Fitting a nanobody to a Listeria IrrE N-terminal-like domain protein

This site asks a binder to cover greasy side chains without stranding the charged and polar groups beside them, which must either keep their water or find new partners. It lies on an IrrE N-terminal-like domain-containing protein from Listeria, where helices carrying acidic residues meet strands rich in hydrophobic ones.

Target sequence: MWVKKEVADLINKHGTNEPVELCDILGILLISWDMHEDMNGIYKYLRRNKLIYYNNRLPEHRVRFVIAHELAHAILHPNSNAAYLRNTSWTMLSKAEKQAHEFATYLLIHGINRSDYETKKNLLRAIGIPMEMERFI

Starting nanobody: QVQLQESGGGLVQAGGSLRLSCAASGSITTFRPMGWYRQAPGKQREFVAISGNRNIVYAGSVKGRFTISRDNAKNTVYLQMNSLEPEDTAVYYCNVNIRGQQYWGQGTQVTVSA

The two are predicted to dock like this:
């Protein structure tokens, strides 16, 4: 799949799969912002600045995935603004949002030995990836 | 480990100025974006300003009154706060993100009296 290849290439180029480190390397600013409970994060491209806003109300274990999701927009859809909404069904997601979910999942699971986990769900829980992403693993 | 130490808070009259400092120490090997947030009693922590490698962003409520600056040789970020208003009263926190971990200082109190 081309998204998985893009993730692998990104990691090989920069030597890390950590979303926050990748943002530092790529000059993407991360801003914690008070948002409506229905929003997880926003990617903005503004005056040649790449900005990721993440909801300051997120559970701590979810922050890394939300940042990885918005980073996907900075890599795959860099000139388009995007919002990651809570509780959107898979069939209602845009192609871009599906790609961002796929990207974030592959980024965070990179280099993990699946045999260290009894189930796919245990792996997702341990890493902080939403259960709906089981479709990608 | 990264340690952040804020200083420069205090009591000031409306219209006055303060300069906050945040020194970062520990395992910082390269330039990292550093920012300021604040939290008033009973409110959520809110964004104030962030200094990245080539860009600076301010919250709308402080733009034109506050200036973020940086001394990379000292791993220190500053917040010059001018034309202070009582609504600026809060605990101010420094923030840096390193290797997927967010680091916060202990905070410094800023109190602006009418």
């Amino acid at each position: 799949m081309w998204v998985k290849k893009e993730v692998a290439d990104l990691i090989n180029k920069h030597g890390t799969n950590e979303p926050v480190e990748l943002c530092d390397i790529l000059g993407i600013l991360l801003i914690s912002w008070d948002m409506h409970e229905d929003m997880n994060g926003i990617y903005k491209y503004l005056r040649r600045n790449k900005l990721i806003y993440y909801n300051n109300r997120l559970p701590e274990h979810r922050v890394r995935f939300v940042i990885a999701h918005e980073l996907a927009h900075a890599i795959l859809h860099p000139n388009s603004n995007a919002a990651y909404l809570r509780n959107t069904s898979w069939t209602m997601l845009s192609k871009a949002e599906k790609q961002a979910h796929e990207f974030a999942t592959y980024l965070l699971i990179h280099g993990i030995n699946r045999s260290d986990y009894e189930t796919k769900k245990n792996l997702l829980r341990a890493i902080g990836i939403p259960m709906e992403m089981e479709r990608f693993i | 480990q990264v340690q952040l130490q804020e200083s420069g808070g205090g009591l000031v009259q409306a219209g006055g100025s303060l300069r906050l400092s945040c020194a970062a120490s520990g395992s910082i090997t390269t330039f990292r974006p550093m920012g300021w947030y604040r939290q008033a009693p009973g409110k959520q922590r809110e964004f104030v300003a962030i200094s990245g490698n080539r860009n600076i962003v301010y919250a709308g409520s402080v733009k034109g009154r506050f200036t973020i600056s940086r001394d990379n040789a000292k791993n220190t970020v500053y917040l010059q706060m001018n034309s202070l208003e009582p609504e600026d009263t809060a605990v101010y926190y420094c923030n840096v993100n390193i290797r997927g971990q967010q680091y916060w200082g202990q905070g410094t109190q800023v109190t602006v009296s009418a």

Numbering runs sequentially along each chain, not by an antibody scheme. At the outset, the binder's CDR1 lies against target Asp24 and Leu29, CDR2 against target Leu29, Ile31 and Asn49, and CDR3 against target Val20, Glu21 and Tyr54. However plausible, all structures and binding effects here are predictions, not measurements. Each trial changes the best binder so far, called the template.

1. N53R replaces a CDR2 asparagine that has no lasting contact with the target. Against the starting design, it is predicted to make a better binder. Arg53 only grazes target Asp24, so the benefit may come from general attraction to this acidic patch. N53R is carried forward.

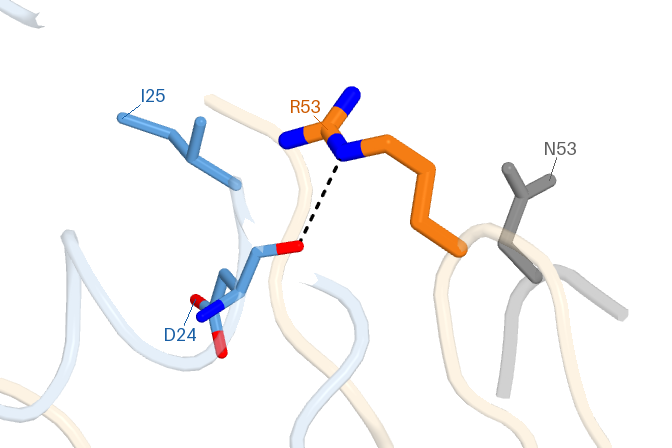
N53R near target Asp24 and Ile25, with the old side chain gray, the new one orange and target residues blue. Each close-up shows one of several predicted models, with close polar atoms joined by dashes; the discussion ignores those that don't recur across predictions.

2. R32L/P33E/I50L changes Arg32, salt-bridged to target Glu21, Pro33, resting on target Asp24, and Ile50, against target Leu29 and Ile31. The modelled interaction becomes far weaker, and the template stays. No reliable pose emerges, though removing a positive charge and adding a negative one beside two carboxylates is plausibly costly.

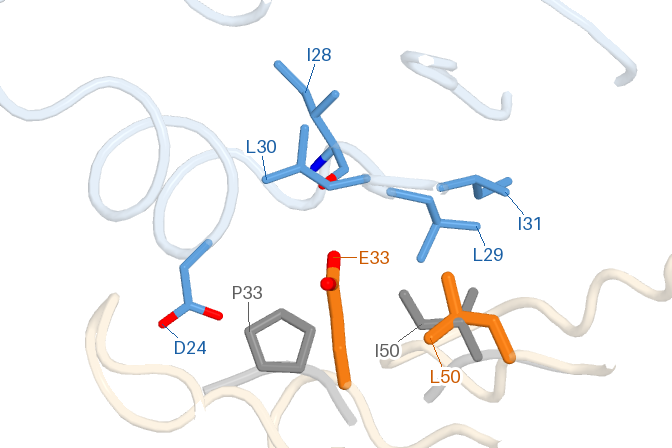
I50L and P33E with target Asp24, Leu29 and Ile31.

3. R32Q changes only the arginine paired with target Glu21. This variant is expected to bind less tightly than the template and is dropped. Gln32 finds no steady partner, suggesting that polarity cannot substitute for arginine's charge and reach.

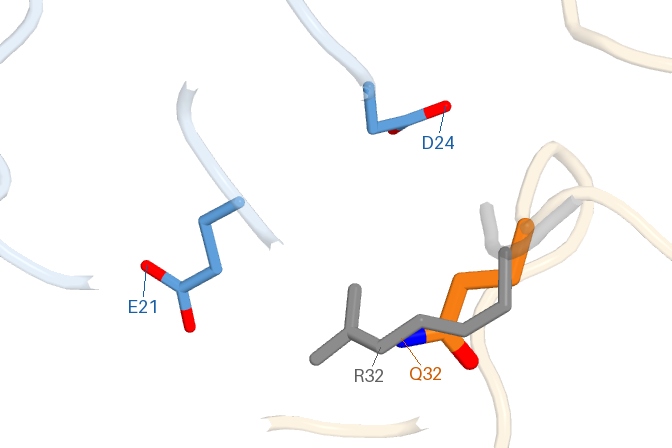
R32Q with target Glu21 and Asp24.

4. P33H/V57Y/R99I changes Pro33 on target Asp24, Val57 on target Leu29, and Arg99, salt-bridged to target Glu18. The complex is predicted to be about as stable as before, so the template stays. His33 adds contact with target Leu30, and Tyr57 spreads onto target Ile31, Asn49 and Leu51. Ile99 loses the salt bridge, however, and binder Asn55 its hydrogen bond to target Asn49. Gains and losses may cancel.

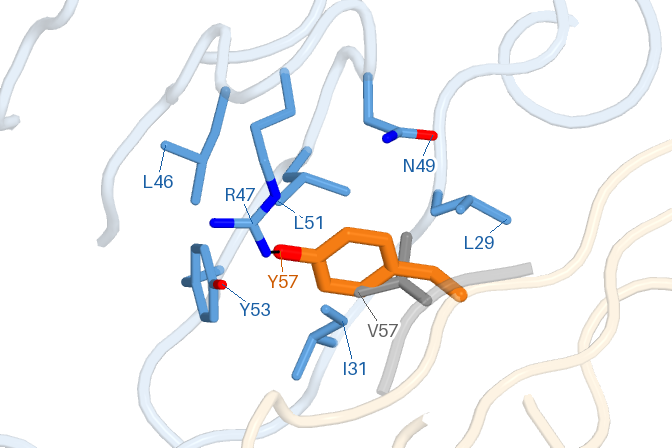
V57Y among target Leu29, Ile31, Asn49 and Leu51.

5. Q102E alters a CDR3 glutamine that lies against target Tyr54 and hydrogen-bonds to it. Predicted affinity is essentially flat, and the change is not kept. Glu102 preserves those contacts and adds a hydrogen bond to target Ser32, perhaps only repaying the cost of desolvating a charge.

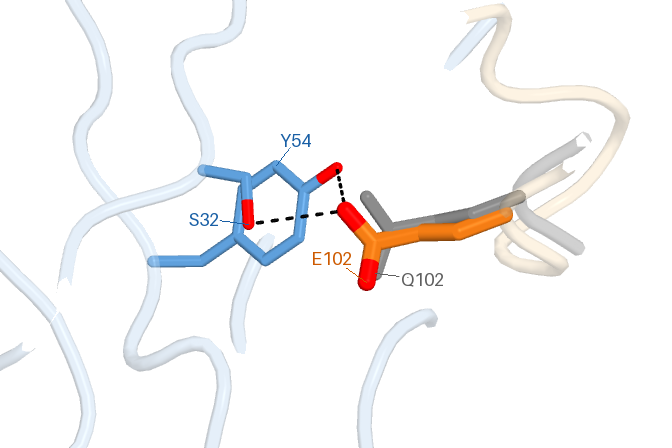
Q102E with target Ser32 and Tyr54.

6. G100E gives a side chain to a CDR3 glycine that skims target Val20, Glu60, Val63 and Arg64. The prediction is a better binder, which becomes the template. The contacts do not explain this: Glu100 sits near target Glu18, where like charges should repel.

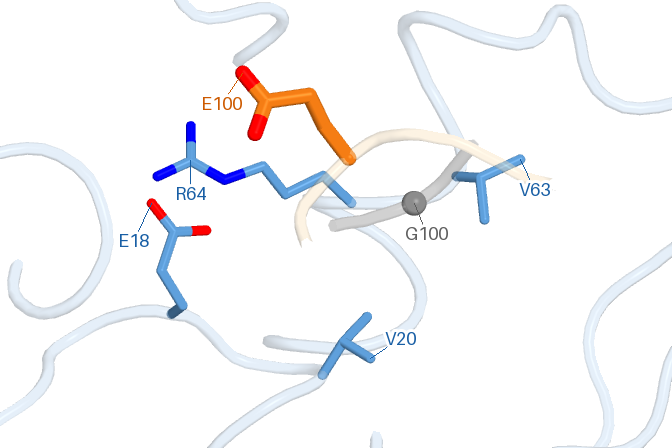
G100E with target Glu18, Val20, Val63 and Arg64.

7. N97L/E100G/Q102E replaces Asn97 and Gln102, both hydrogen-bonded to target Tyr54, and returns Glu100, near target Glu18, to glycine. The computed interaction is stronger, and all three changes enter the template. Leu97 nestles against target Val20, Leu30 and Tyr54, Glu102 bonds to target Ser32 and Tyr54, and binder Gln101 now meets target Glu60. Leucine seems suited to that hydrophobic patch, and Q102E alone was neutral earlier, but no variant isolates N97L.

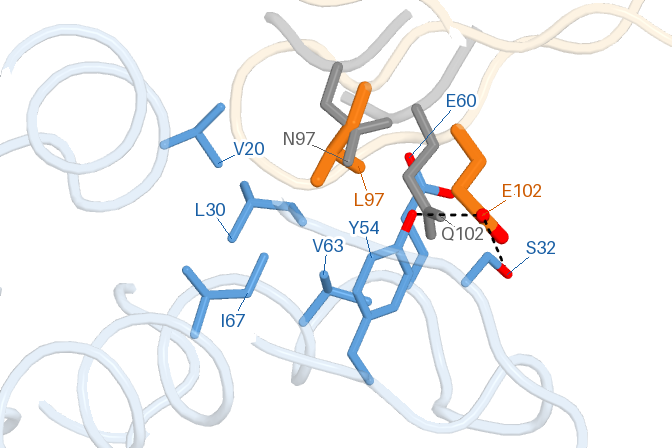
N97L and Q102E with target Val20, Leu30, Ser32 and Tyr54.

8. F31V/P33R/N55L changes Phe31 and Pro33, both on target Asp24, and Asn55, which touches target Leu29 and bonds to the backbone of target Gly27. The variant is expected to bind far less tightly and is discarded. The pose shifts: Val31 loses contact, Arg33 bonds to the backbone of target Leu30, and Leu55 moves onto target Asn49 and Leu51. Binder Arg32 switches from target Glu21 to Asp24, which loses its salt bridge to binder Arg53. No single change can be blamed.

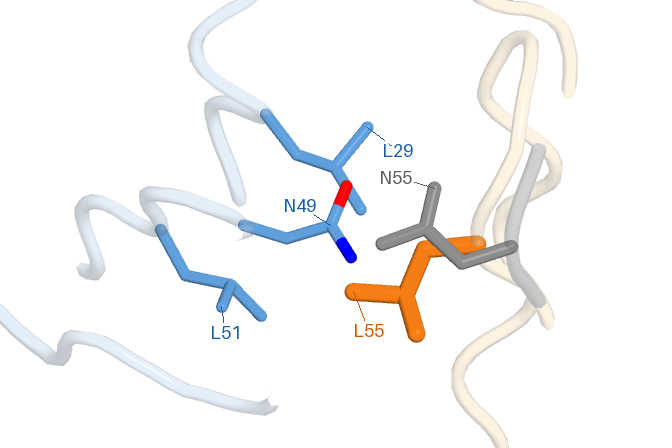
N55L with target Leu29, Asn49 and Leu51, the old binder laid onto the new pose.

9. P33Q/I56A replaces Pro33, on target Asp24, and Ile56, which brushes target Leu29. The predicted complex is more stable, and both changes are kept. Gln33 hydrogen-bonds to target Asp24 and the backbone of target Ile28 and Leu30, while lying against Leu29 between them. Ala56 remains peripheral. An amide that both donates and accepts hydrogen bonds plausibly suits this exposed backbone, although the two changes are not separated here.

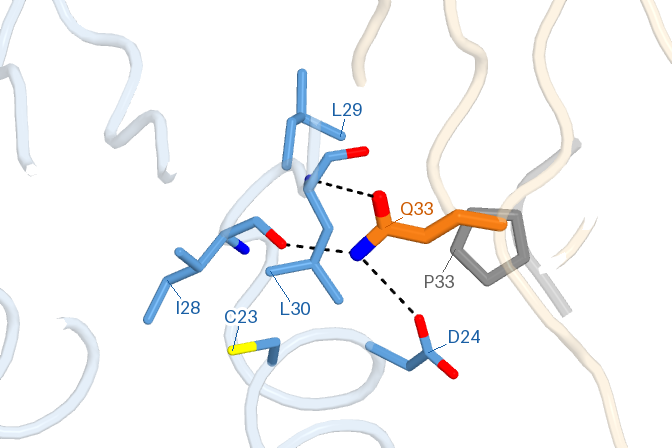
P33Q with target Asp24, Ile28, Leu29 and Leu30.

10. F31L/R32S/R99Y changes Phe31, now just grazing target Asp24, Arg32, salt-bridged to target Glu21 and Asp24, and Arg99, paired with target Glu18. The modelled interaction is much weaker, so the template stands. Leu31 has no steady contact, Ser32 hydrogen-bonds to target Asp24, and Tyr99 leans on target Glu21. Losing the salt bridges is a likely cost, consistent with R32Q.

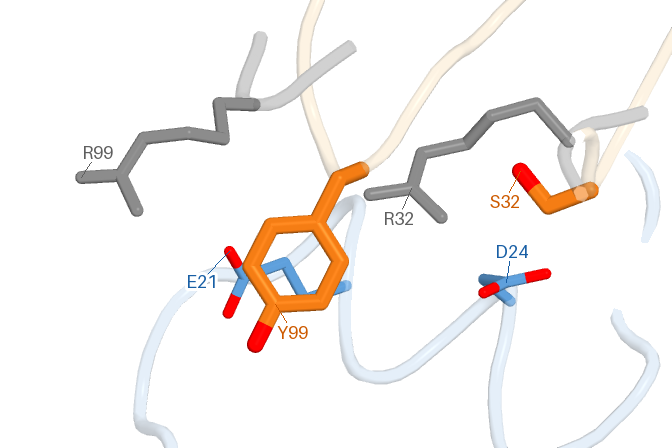
R99Y and R32S with target Glu21 and Asp24, the old binder laid onto the new pose.

11. Q33V/R53I/Q101R changes Gln33, with its bonds to target Asp24 and the nearby backbone, Arg53, now against target Asp24 and Ile25, and Gln101, on target Glu60. The variant is predicted to bind far less tightly and is dropped. Val33 touches only target Leu30, and Ile53 only target Asp24. Arg101 gains a salt bridge to target Glu60, which apparently cannot offset the losses.

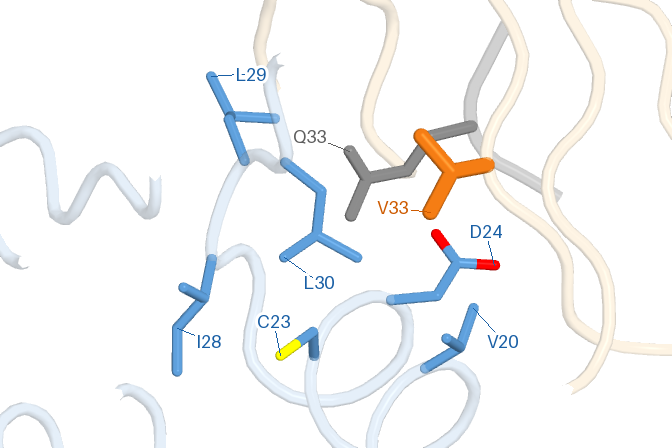
Q33V with target Asp24, Ile28, Leu29 and Leu30.

12. E102M replaces the glutamate hydrogen-bonded to target Ser32 and Tyr54. The computed complex is far less stable, and Glu102 stays. Methionine still lies against target Tyr54 but makes neither bond. Since glutamine and glutamate fared alike earlier, hydrogen bonding probably matters more here than charge.

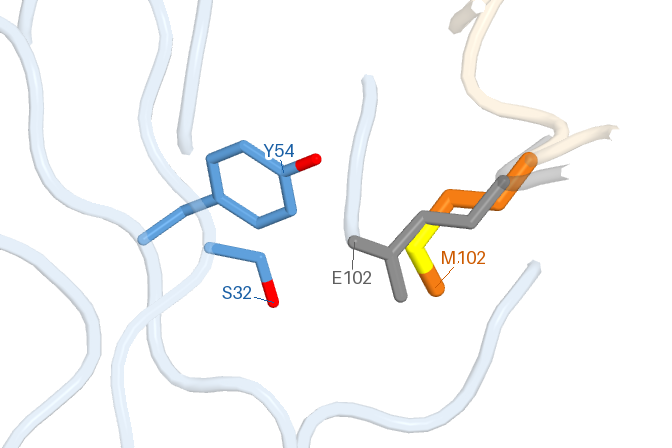
E102M with target Ser32 and Tyr54.

13. G100P changes the glycine lying lightly over target Val20, Glu60, Val63 and Arg64. Predicted affinity falls sharply, and the template is unchanged. Pro100 makes no lasting contact, and binder Gln33 loses its hold on target Ile28 and Leu29. Glutamate was accepted here, so the likely trouble is proline's constraint on the loop backbone.

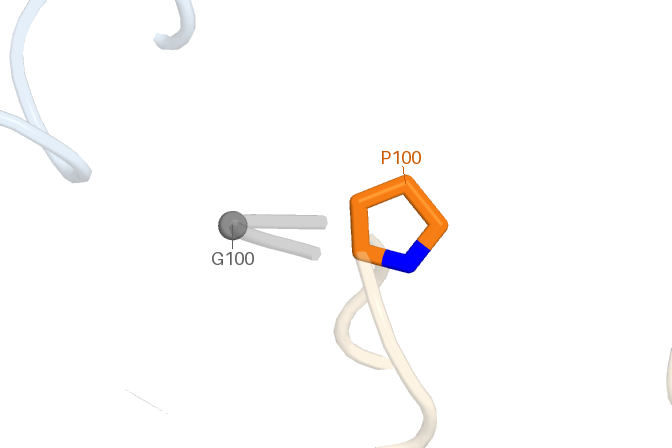
G100P, the old binder laid onto the new pose, with no target residue close enough to draw.

14. Q33L changes only the glutamine bonded to target Asp24 and the backbone of target Ile28 and Leu30. It is predicted to leave a poorer binder and is not kept. Leu33 touches target Asp24 and Leu30 without hydrogen bonds. Because leucine is similar in size, this argues that the amide itself contributes.

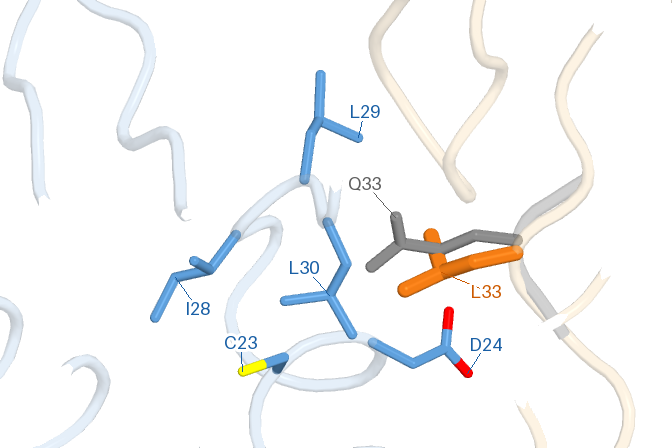
Q33L with target Asp24, Ile28, Leu29 and Leu30.

15. G52W/N55Y/Q101H changes Gly52, just reaching target Leu29, Asn55, bonded to target Gly27 and Asn49, and Gln101, on target Glu60. The modelled interaction is far weaker, and the template stays. The variant cannot be placed with confidence, so crowding by two large rings in CDR2 is only a guess.

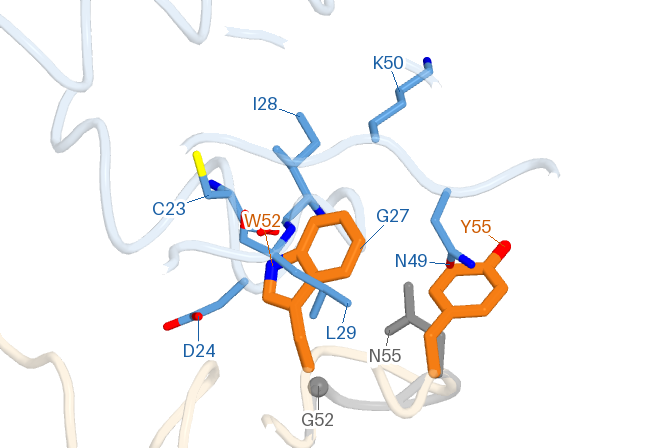
G52W and N55Y with target Gly27, Leu29 and Asn49, the variant laid onto the earlier design's pose.

16. R53N/N55L changes Arg53, on target Asp24 and Ile25, and Asn55, bonded to target Gly27 and Asn49. The variant is expected to bind much less tightly and is discarded. Asn53 loses contact, Leu55 settles on target Asn49 and Leu51, and the pose shifts, parting binder Arg32 from target Glu21. Both variants containing N55L shift, hinting that Asn55 helps position the binder, though neither isolates it.

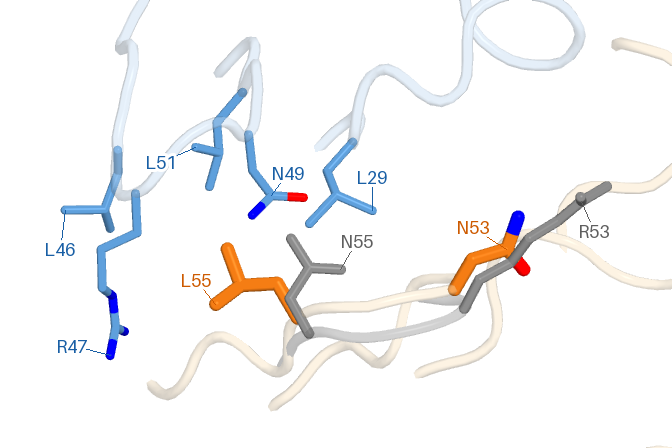
N55L and R53N with target Leu29, Asn49 and Leu51, the old binder laid onto the new pose.

17. F31Y/L97Y changes Phe31, at the fringe of target Asp24, and Leu97, against target Val20 and Tyr54. The predicted complex is far less stable, so neither change is kept. Tyr31 stays marginal, while Tyr97 touches target Val20 and Leu30 and bonds to target Tyr54. Binder Arg32, Gln33 and Asn55 lose their links to target Glu21, Ile28 and Gly27, respectively, perhaps because added bulk displaces the loops.

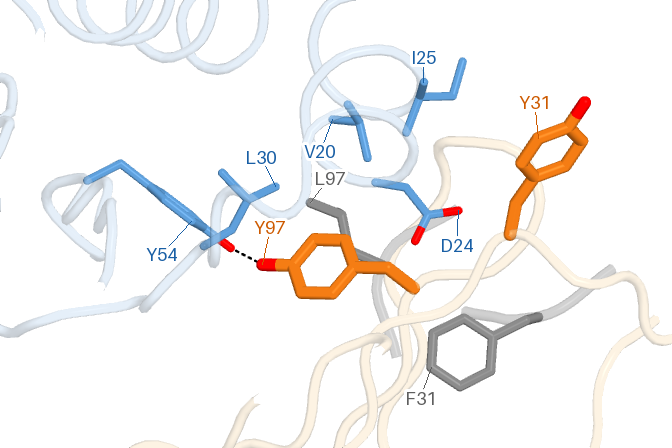
L97Y and F31Y with target Val20, Asp24, Leu30 and Tyr54, the old binder laid onto the new pose.

The best design overall comes from trial 9. It carries P33Q/N53R/I56A/N97L/Q102E and is predicted to bind far better than the starting nanobody.

Final sequence: QVQLQESGGGLVQAGGSLRLSCAASGSITTFRQMGWYRQAPGKQREFVAISGRRNAVYAGSVKGRFTISRDNAKNTVYLQMNSLEPEDTAVYYCNVLIRGQEYWGQGTQVTVSA

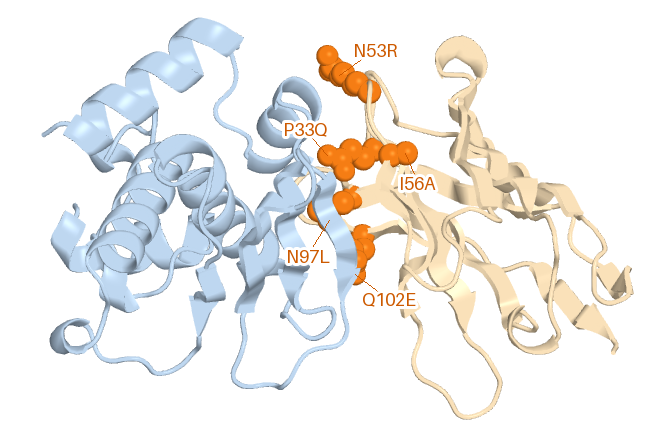
The final complex, target pale blue and binder pale orange, with side chains that differ from the start as orange spheres.

The predictions favor positive charge facing the target's acidic patch: binder Arg32 at target Glu21 and Asp24, with binder Arg53 alongside. They favor an amide at binder position 33 for the exposed backbone of target Ile28 and Leu30, and glutamate or glutamine at 102 for the hydroxyls of target Ser32 and Tyr54. With less certainty, since these changed only in combination, they favor leucine at binder position 97 over target Val20, and asparagine at 55 beside target Gly27 and Asn49. Framework Tyr37 and Phe47 cover the target strand from Ile31 to Trp33, but remain untested.

The predictions disfavor removing the charge at binder position 32, hydrophobic replacements at 33 or 102, and proline at 100, and they cast suspicion on large rings at 52, 55 and 97. Extra packing does not appear to repay the loss of a well-placed polar contact on this target.